Q: The target is an Actinomycetaceae protein containing the N-terminal domain of the ATP synthase F1 delta/epsilon subunit, and the binder is a nanobody.

Target sequence: MLDVNVVSRTESIWSGTASLVAAPSIDGEIGILPGRQPLLAAMARGTVRVKNGDSLVKEVKVLRGLISVDSDMVTILIDELDKN

Starting design: QVQLVESGGGLVRPGGSLRLSCAASGSDFEFHLMGWYRQAPGKQRELVARIPLYPTPNYADSVKGRFTISRDNAKNAVYLQMNSLKPEDTAVYYCNAYYLDDGIYEYWGQGTQVTVSS

Co-folded model of the target and the binder:
Amino acid sequence: MLDVNVVSRTESIWSGTASLVAAPSIDGEIGILPGRQPLLAAMARGTVRVKNGDSLVKEVKVLRGLISVDSDMVTILIDELDKN
Amino acid sequence: QVQLVESGGGLVRPGGSLRLSCAASGSDFEFHLMGWYRQAPGKQRELVARIPLYPTPNYADSVKGRFTISRDNAKNAVYLQMNSLKPEDTAVYYCNAYYLDDGIYEYWGQGTQVTVSS
């Protein structure tokens, strides 16, 4: 199981465990499963989806941010910028 | 120029405690993510703990309950309180930080040695 933190500059948006995190990176959509090699990437505009099995647990729209994965710890930092 | 400088390493007996500090200089911004990594001789560097700007820390399983990460955003500093130290914790400990601007900027300290031995 992944340990997931979704945070902004000012609050924790969601935290918990997940079987899959899908994120919009600048190089395309990435899917993160347990056992993923370390990853650091800038996020592009899109939607982060956190799943347990087939169940969507959390969905967050992102304009920009970063995703850092290491040792099944997933940190999704959402930079709160222009909603336009 | 941004520099991260670690301090607080040393030699300690098993069961002892150390507090590591890492202070940034040359930055007028807050880091999005700060953390501690460690590297023992002949091993790959591994994540110990990380803490975002809004402080929801994560820990490696091997240190949970023994180590506590914290940060002082006004000082751009991050700390690692290490309790109940074991010989397996012997490593060079590196401070690390990320800043997101037009890309991701990654910063590393020079490391501080922690040795846990009888």
């Amino acid at each position: 199981m992944l340990d997931v933190n979704v945070v902004s500059r000012t609050e924790s948006i969601w935290s918990g465990t997940a079987s899959l995190v899908a994120a919009p990176s600048i190089d395309g959509e990435i899917g993160i499963l347990p056992g993923r090699q370390p990853l650091l990437a800038a996020m592009a505009r899109g939607t982060v989806r956190v799943k347990n099995g087939d169940s969507l647990v959390k969905e967050v729209k992102v304009l920009r941010g970063l995703i850092s994965v290491d040792s099944d710890m997933v940190t999704i930092l959402i930079d709160e910028l222009d909603k336009n | 120029q941004v520099q991260l400088v670690e301090s607080g390493g040393g030699l300690v007996r098993p069961g002892g405690s150390l507090r590591l500090s890492c202070a940034a200089s040359g930055s007028d911004f807050e880091f999005h993510l700060m953390g501690w990594y460690r590297q023992a001789p002949g091993k790959q560097r591994e994540l110990v703990a990380r803490i975002p700007l809004y402080p929801t820390p994560n820990y490696a399983d091997s240190v949970k309950g023994r180590f506590t990460i914290s940060r002082d955003n006004a000082k751009n500093a991050v700390y690692l309180q290490m309790n109940s130290l074991k010989p397996e914790d012997t490593a060079v400990y590196y401070c690390n930080a990320y800043y997101l601007d037009d890309g991701i900027y990654e910063y590393w300290g020079q490391g501080t040695q922690v040795t846990v031995s009888s």

With each chain numbered sequentially, rather than by an antibody scheme, how does the binder sit?

A: Its CDR2 lies against target Asn5, Val7 and the loop from Arg9 to Ser12, while binder Arg50 hydrogen-bonds to target Ser68 and Thr75. CDR1 touches target Leu77, framework Leu47 meets target Asp70 and Met73, and CDR3 covers the target strands at Leu40 to Ala42 and Arg64 to Leu66. All structures and binding effects here come from computation, not laboratory measurement.

Q: Is Tyr54His with Thr56Ile likely to harm binding?

A: Yes, this mutant is predicted to bind worse. His54 keeps the tyrosine's contacts and hydrogen-bonds to the backbone of target Thr10 and Ser12, while Ile56 adds contacts with target Asn5 and Ser12. However, binder Arg50 and Asn58 lose their hydrogen bonds to target Thr75 and Asn5, which may outweigh the gains.

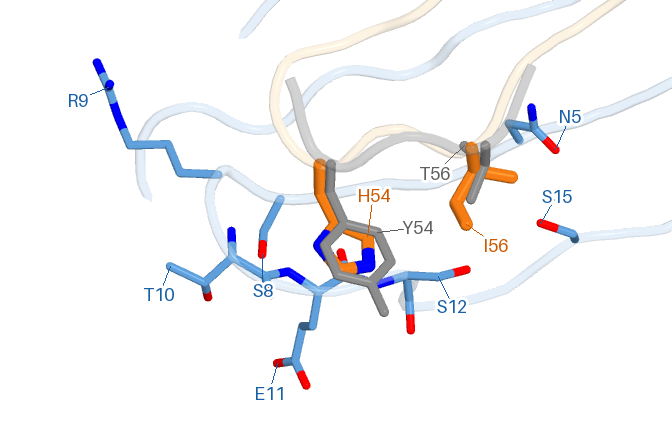
Tyr54His and Thr56Ile near target Asn5 and Thr10 to Ser12, with old side chains gray, new ones orange and target residues blue. These views use one predicted model apiece and draw its polar contacts as dashes; the text counts only contacts that most of the models share.

Q: Does Leu33Val with Asn58Ala tend to improve or spoil binding?

A: It is predicted to spoil it badly. Alanine cannot make Asn58's hydrogen bond to target Asn5, and valine shortens a CDR1 side chain that only grazes the target. No reliable pose emerges, so the cause is uncertain.

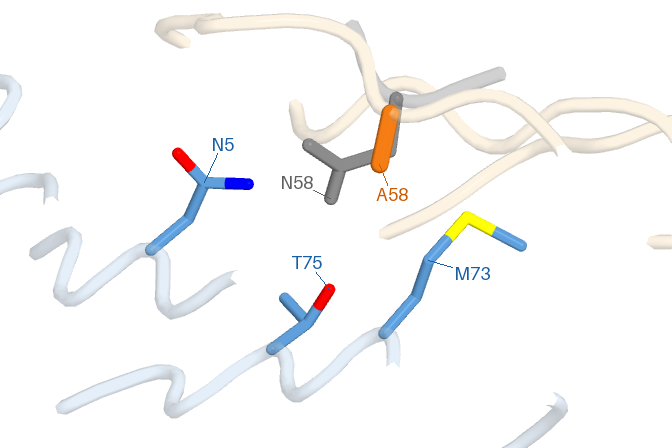
Asn58Ala beside target Asn5, Met73 and Thr75.

Q: Is Tyr54Val something I'd regret ordering?

A: Not really; predicted binding is about the same. Valine still rests against target Thr10, Glu11 and Ser12, suggesting that this loop needs no aromatic partner. The starting design remains the best design so far.

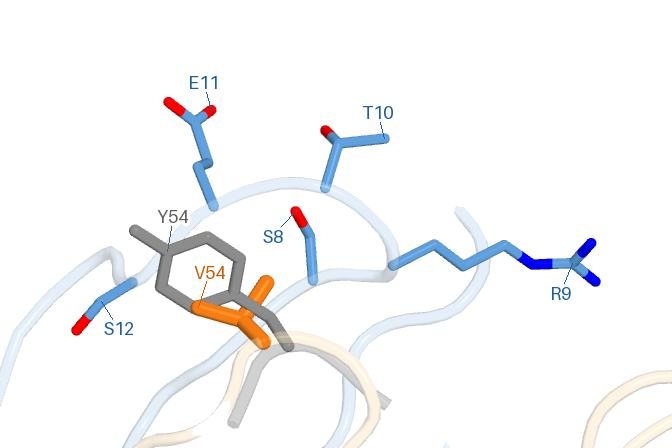
Tyr54Val at the target loop from Ser8 to Ser12.

Q: Does Leu100Gln make the association less stable?

A: Yes, far less stable in the prediction. In CDR3, Leu100 lies against target Arg64 and Gly65. Glutamine hydrogen-bonds to the Gly65 backbone but loses the Arg64 contact. Burying an amide means stripping water from it, and the new bond probably cannot repay that cost and the lost nonpolar packing.

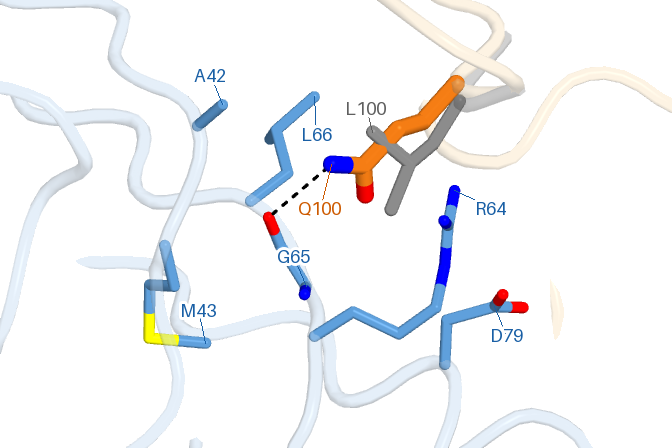
Leu100Gln beside target Arg64, Gly65 and Leu66.

Q: Would Arg50Tyr with Tyr98Phe count as affinity maturation?

A: No, predicted affinity erodes sharply. One substitution replaces the arginine that bonds to target Ser68 and Thr75 with a rigid ring; the other removes a hydroxyl from the CDR3 residue on target Leu40. The mutant cannot be placed with confidence, and neither substitution can be blamed alone.

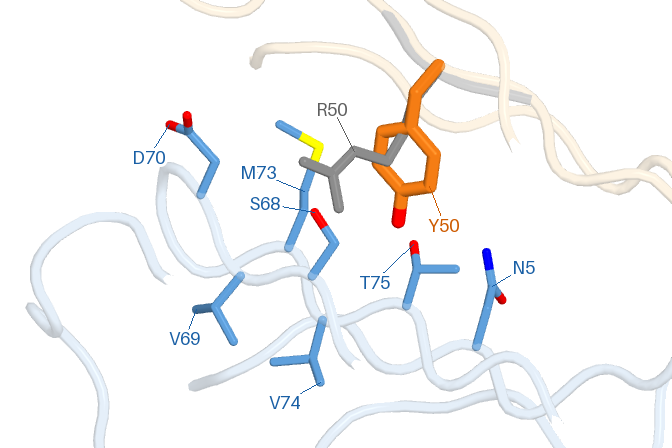
Arg50Tyr laid onto the earlier design's pose, near target Ser68, Asp70 and Thr75.

Q: What's the likely effect of Leu53Ile?

A: A predicted gain in binding. Both side chains lean on target Arg9 from CDR2, so the contacts don't explain it, though isoleucine's branching near the backbone might steady the loop. This mutant becomes the best design so far, and Ile53 carries forward.

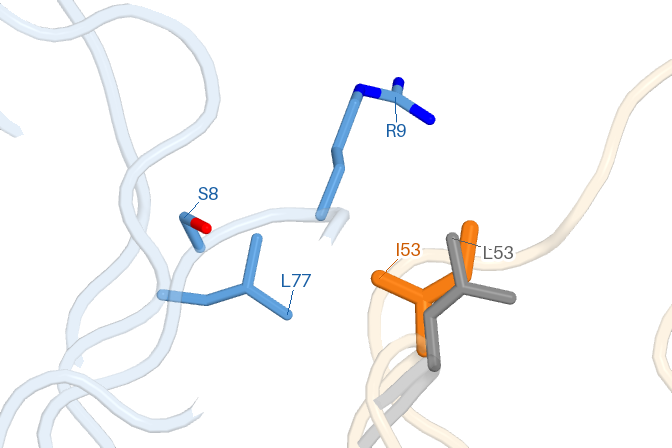
Leu53Ile beside target Ser8, Arg9 and Leu77.

Q: Is Thr56Leu likely to be harmful?

A: No, it is predicted to be neutral, and is not kept. Leucine stays on target Val7 and trades a backbone hydrogen bond to target Asn5 for packing against it, apparently an even exchange.

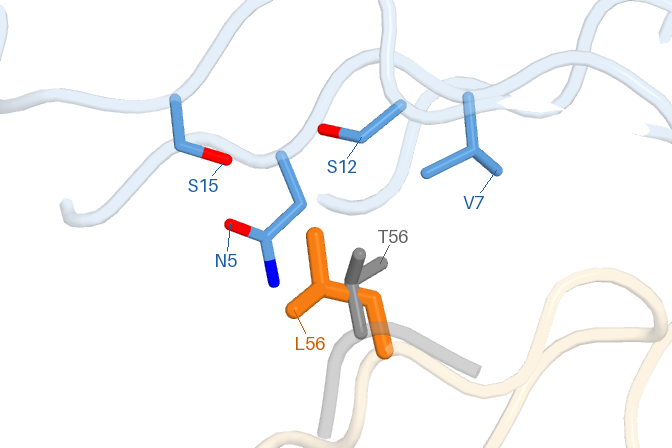
Thr56Leu near target Asn5, Val7 and Ser12.

Q: Does Leu100Glu with Ile104Thr tend to help or spoil binding?

A: It is expected to spoil it severely, leaving no dependable pose. Ile104 normally covers target Leu40, Ala41, Ala42 and Leu66, with Leu100 nearby on target Arg64 and Gly65. A hydroxyl and a charge probably suit this largely nonpolar surface poorly, though their effects cannot be separated.

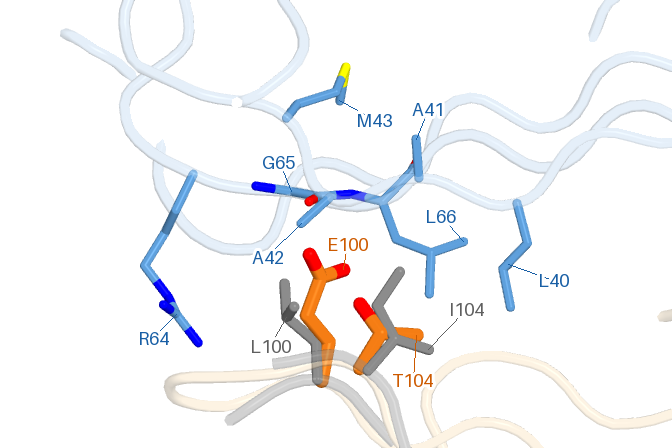
Leu100Glu and Ile104Thr laid onto the earlier design's pose, near target Leu40 to Met43 and Arg64 to Leu66.

Q: Would I regret ordering Tyr54Asn with Tyr98Trp?

A: Probably; predicted binding gets much worse. Asn54 bonds to the backbone of target Glu11 but lets go of Ser12, while Trp98 stays on target Leu40. Binder Thr56 and Leu100 also lose their packing against target Val7 and Arg64, so the pair may disturb the wider fit.

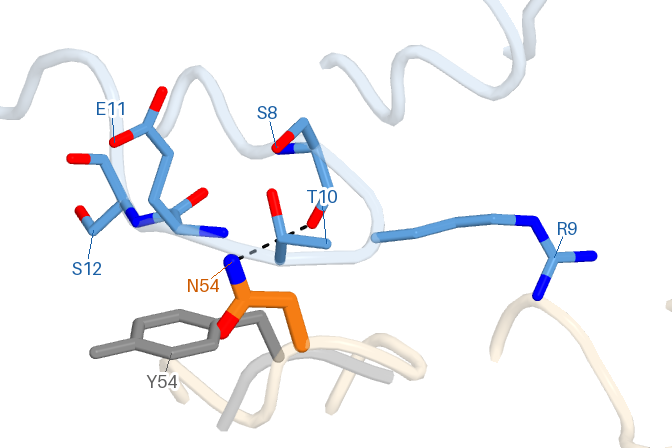
Tyr54Asn beside target Thr10, Glu11 and Ser12.

Q: Does Ile104Leu make the association less stable?

A: No, computed stability is about the same, and Ile104 stays. Leucine covers the same target patch of Leu40, Ala41, Ala42 and Leu66, which seems to accept either hydrophobic shape.

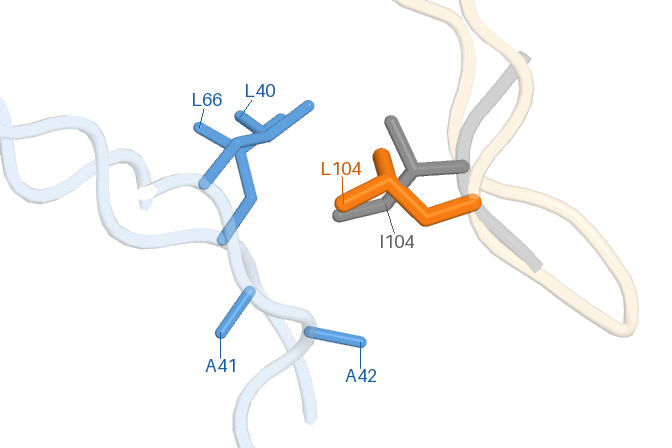
Ile104Leu against target Leu40, Ala41, Ala42 and Leu66.

Q: Would Tyr54Trp be an affinity-maturing change?

A: No, it erodes predicted affinity. Tryptophan touches target Thr10, Glu11 and Ser12 just as tyrosine does, so the contacts offer no explanation. Since valine is tolerated, the double ring may simply be too bulky.

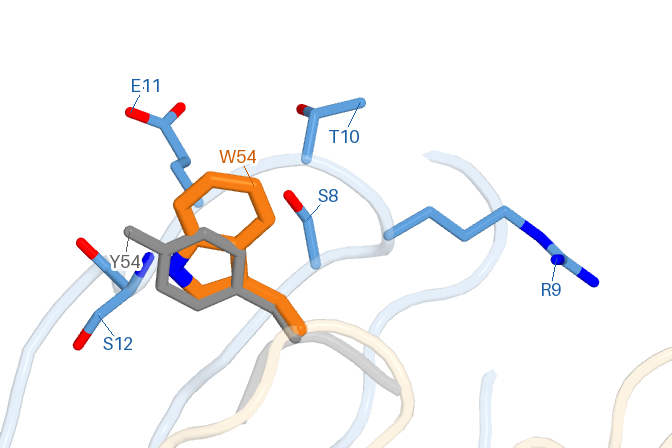
Tyr54Trp at the target loop from Ser8 to Ser12.

Q: What should I expect from Arg50Met?

A: No real change in predicted binding, so Arg50 stays. Methionine gives up the hydrogen bonds to the side chain and backbone of target Ser68 and only brushes the surface. Those bonds may earn little more than it costs to pull arginine out of water.

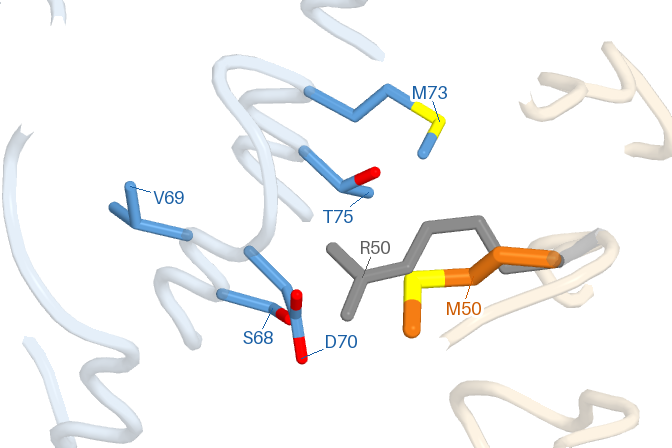
Arg50Met near target Ser68 and Thr75.

Q: Is Asn58Thr likely to hurt binding?

A: No, the prediction is neutral, and it is not adopted. Asn58 hydrogen-bonds to target Asn5 and touches Met73, whereas threonine simply rests against Asn5. That hydrogen bond therefore looks dispensable.

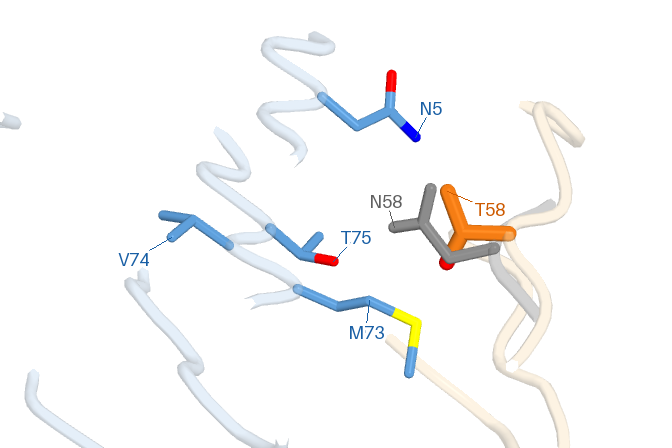
Asn58Thr beside target Asn5 and Met73.

Q: Does Ile53Trp with Tyr59Phe tend to improve or spoil binding?

A: It is predicted to do neither, so the pair is left behind. Trp53 reaches beyond target Arg9 to Ser8, Leu77 and Asp79, but binder His32 loses its hold on target Arg9, Leu77 and Asp79, perhaps cancelling the gain. Either ring at binder position 59 only skims target Met73.

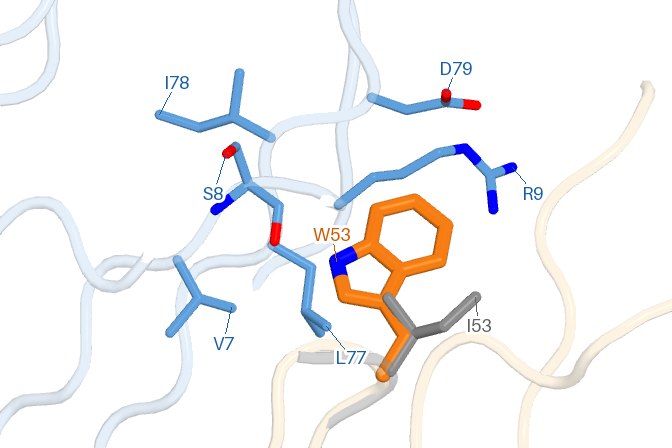
Ile53Trp among target Ser8, Arg9, Leu77 and Asp79.

Q: Is His32Asp something I'd regret ordering?

A: No, it improves predicted binding. In CDR1, His32 hydrogen-bonds to target Arg9 and Asp79. Aspartate instead forms a salt bridge with Arg9 and still touches target Leu77. Binder Leu100 also leaves target Arg64, gaining contact with Asp79 and a backbone hydrogen bond to Arg9. Pairing opposite charges plausibly explains the gain, and Asp32 joins Ile53 in the best design so far.

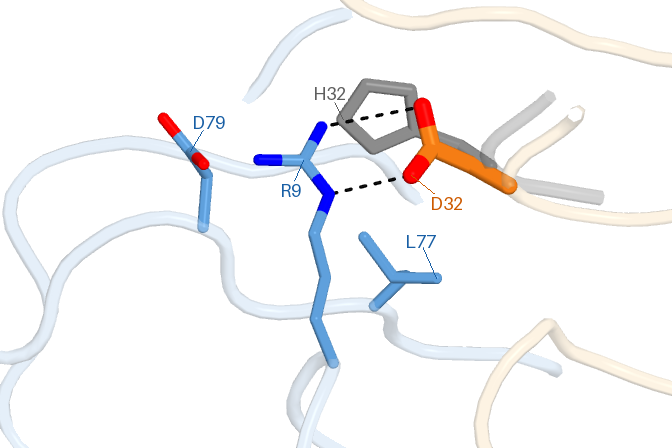
His32Asp beside target Arg9, Leu77 and Asp79.

Q: Does Asn58Ile with Tyr98Ile make the association less stable?

A: No, the modelled association becomes more stable, and both carry forward. Binder position 58 shifts from target Met73 to Asn5, while Ile98 keeps the contact with target Leu40. Framework Tyr37 now meets target Asp70, and binder Leu47 gains a backbone hydrogen bond to target Ser71, although binder Arg50 and Thr56 lose hydrogen bonds. The pair may let the framework settle closer, but neither earns the credit alone.

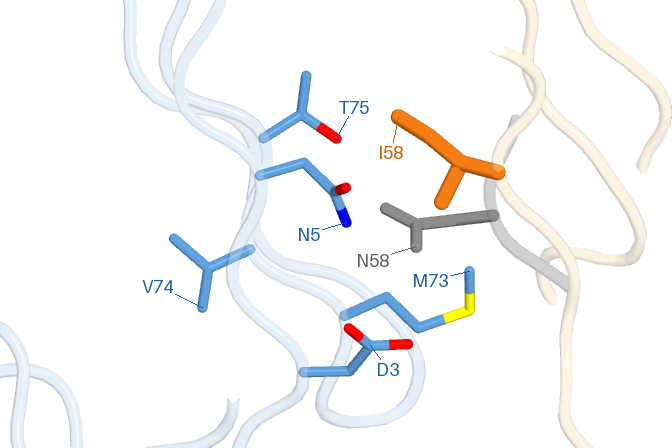
Asn58Ile near target Asn5, Met73 and Thr75.

Q: Would Tyr59Glu mature affinity?

A: No, predicted affinity stays flat, and Tyr59 is retained. Both side chains hardly reach target Asp3 and Met73, so this CDR2 position is probably too peripheral for the charge to matter.

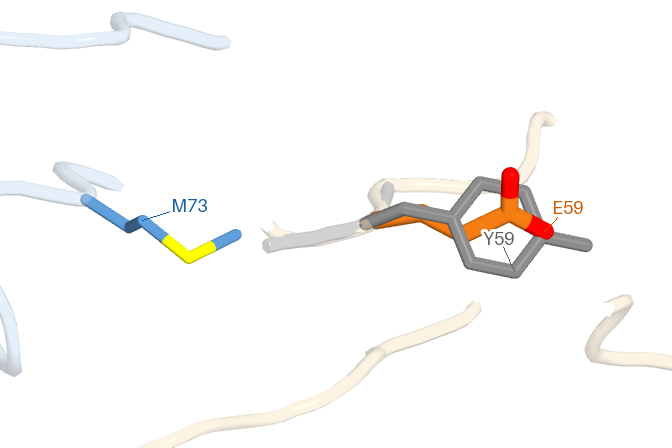
Tyr59Glu near target Met73.

Q: What's the likely effect of Asp32Gln with Tyr54Arg?

A: A large predicted loss in binding. Gln32 still touches target Arg9 and Leu77 but cannot form the salt bridge, and Arg54 keeps only target Thr10 of the tyrosine's partners. Binder Leu47 and Leu100 also lose their backbone hydrogen bonds to target Ser71 and Arg9. Either substitution could be loosening the hold on the target's Arg9 loop.

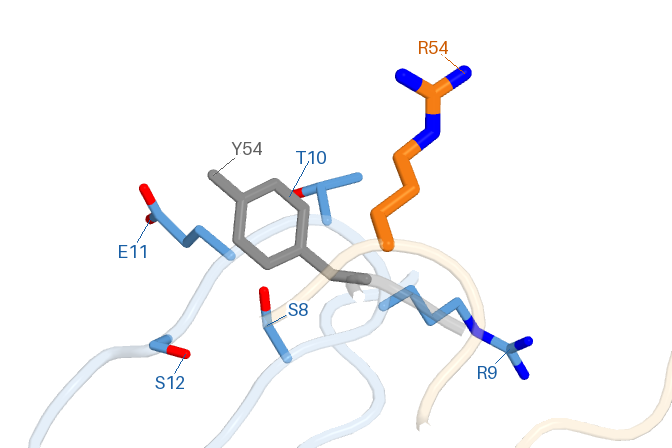
Tyr54Arg at the target loop from Ser8 to Ser12.

Q: Which design is best overall?

A: The one carrying His32Asp, Leu53Ile, Asn58Ile and Tyr98Ile. It is predicted to bind far better than the start, and its interface is modelled with confidence.

Its sequence is: QVQLVESGGGLVRPGGSLRLSCAASGSDFEFDLMGWYRQAPGKQRELVARIPIYPTPIYADSVKGRFTISRDNAKNAVYLQMNSLKPEDTAVYYCNAIYLDDGIYEYWGQGTQVTVSS

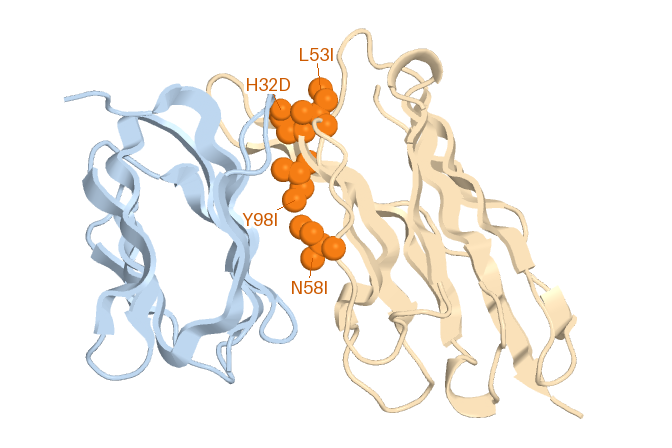
The final complex, with the target pale blue, the binder pale orange and the side chains that differ from the start as orange spheres.

Q: What does this target want from a binder?

A: The predictions favor surrounding target Arg9 with a negative charge from binder Asp32 and packing from Ile53. They also favor aliphatic side chains in CDR3: Leu100 against target Gly65, Leu66 and Leu77, and isoleucine or leucine at 104 over the target's Leu40 patch. Isoleucines at binder positions 58 and 98 are favored as a pair, and tyrosine or valine at 54 suits the target loop from Thr10 to Ser12. Binder positions 50, 56 and 59 have some latitude, accepting methionine, leucine and glutamate respectively.

The predictions argue against polar replacements for Leu100 and against tryptophan at 54. Histidine, asparagine or arginine at 54, glutamine at 32, tyrosine at 50, alanine at 58, tryptophan at 98 and threonine at 104 are suspect too, though each appears only in a double mutant. Extra hydrogen bonds alone are a poor guide here, since several mutants gain them and still lose predicted affinity.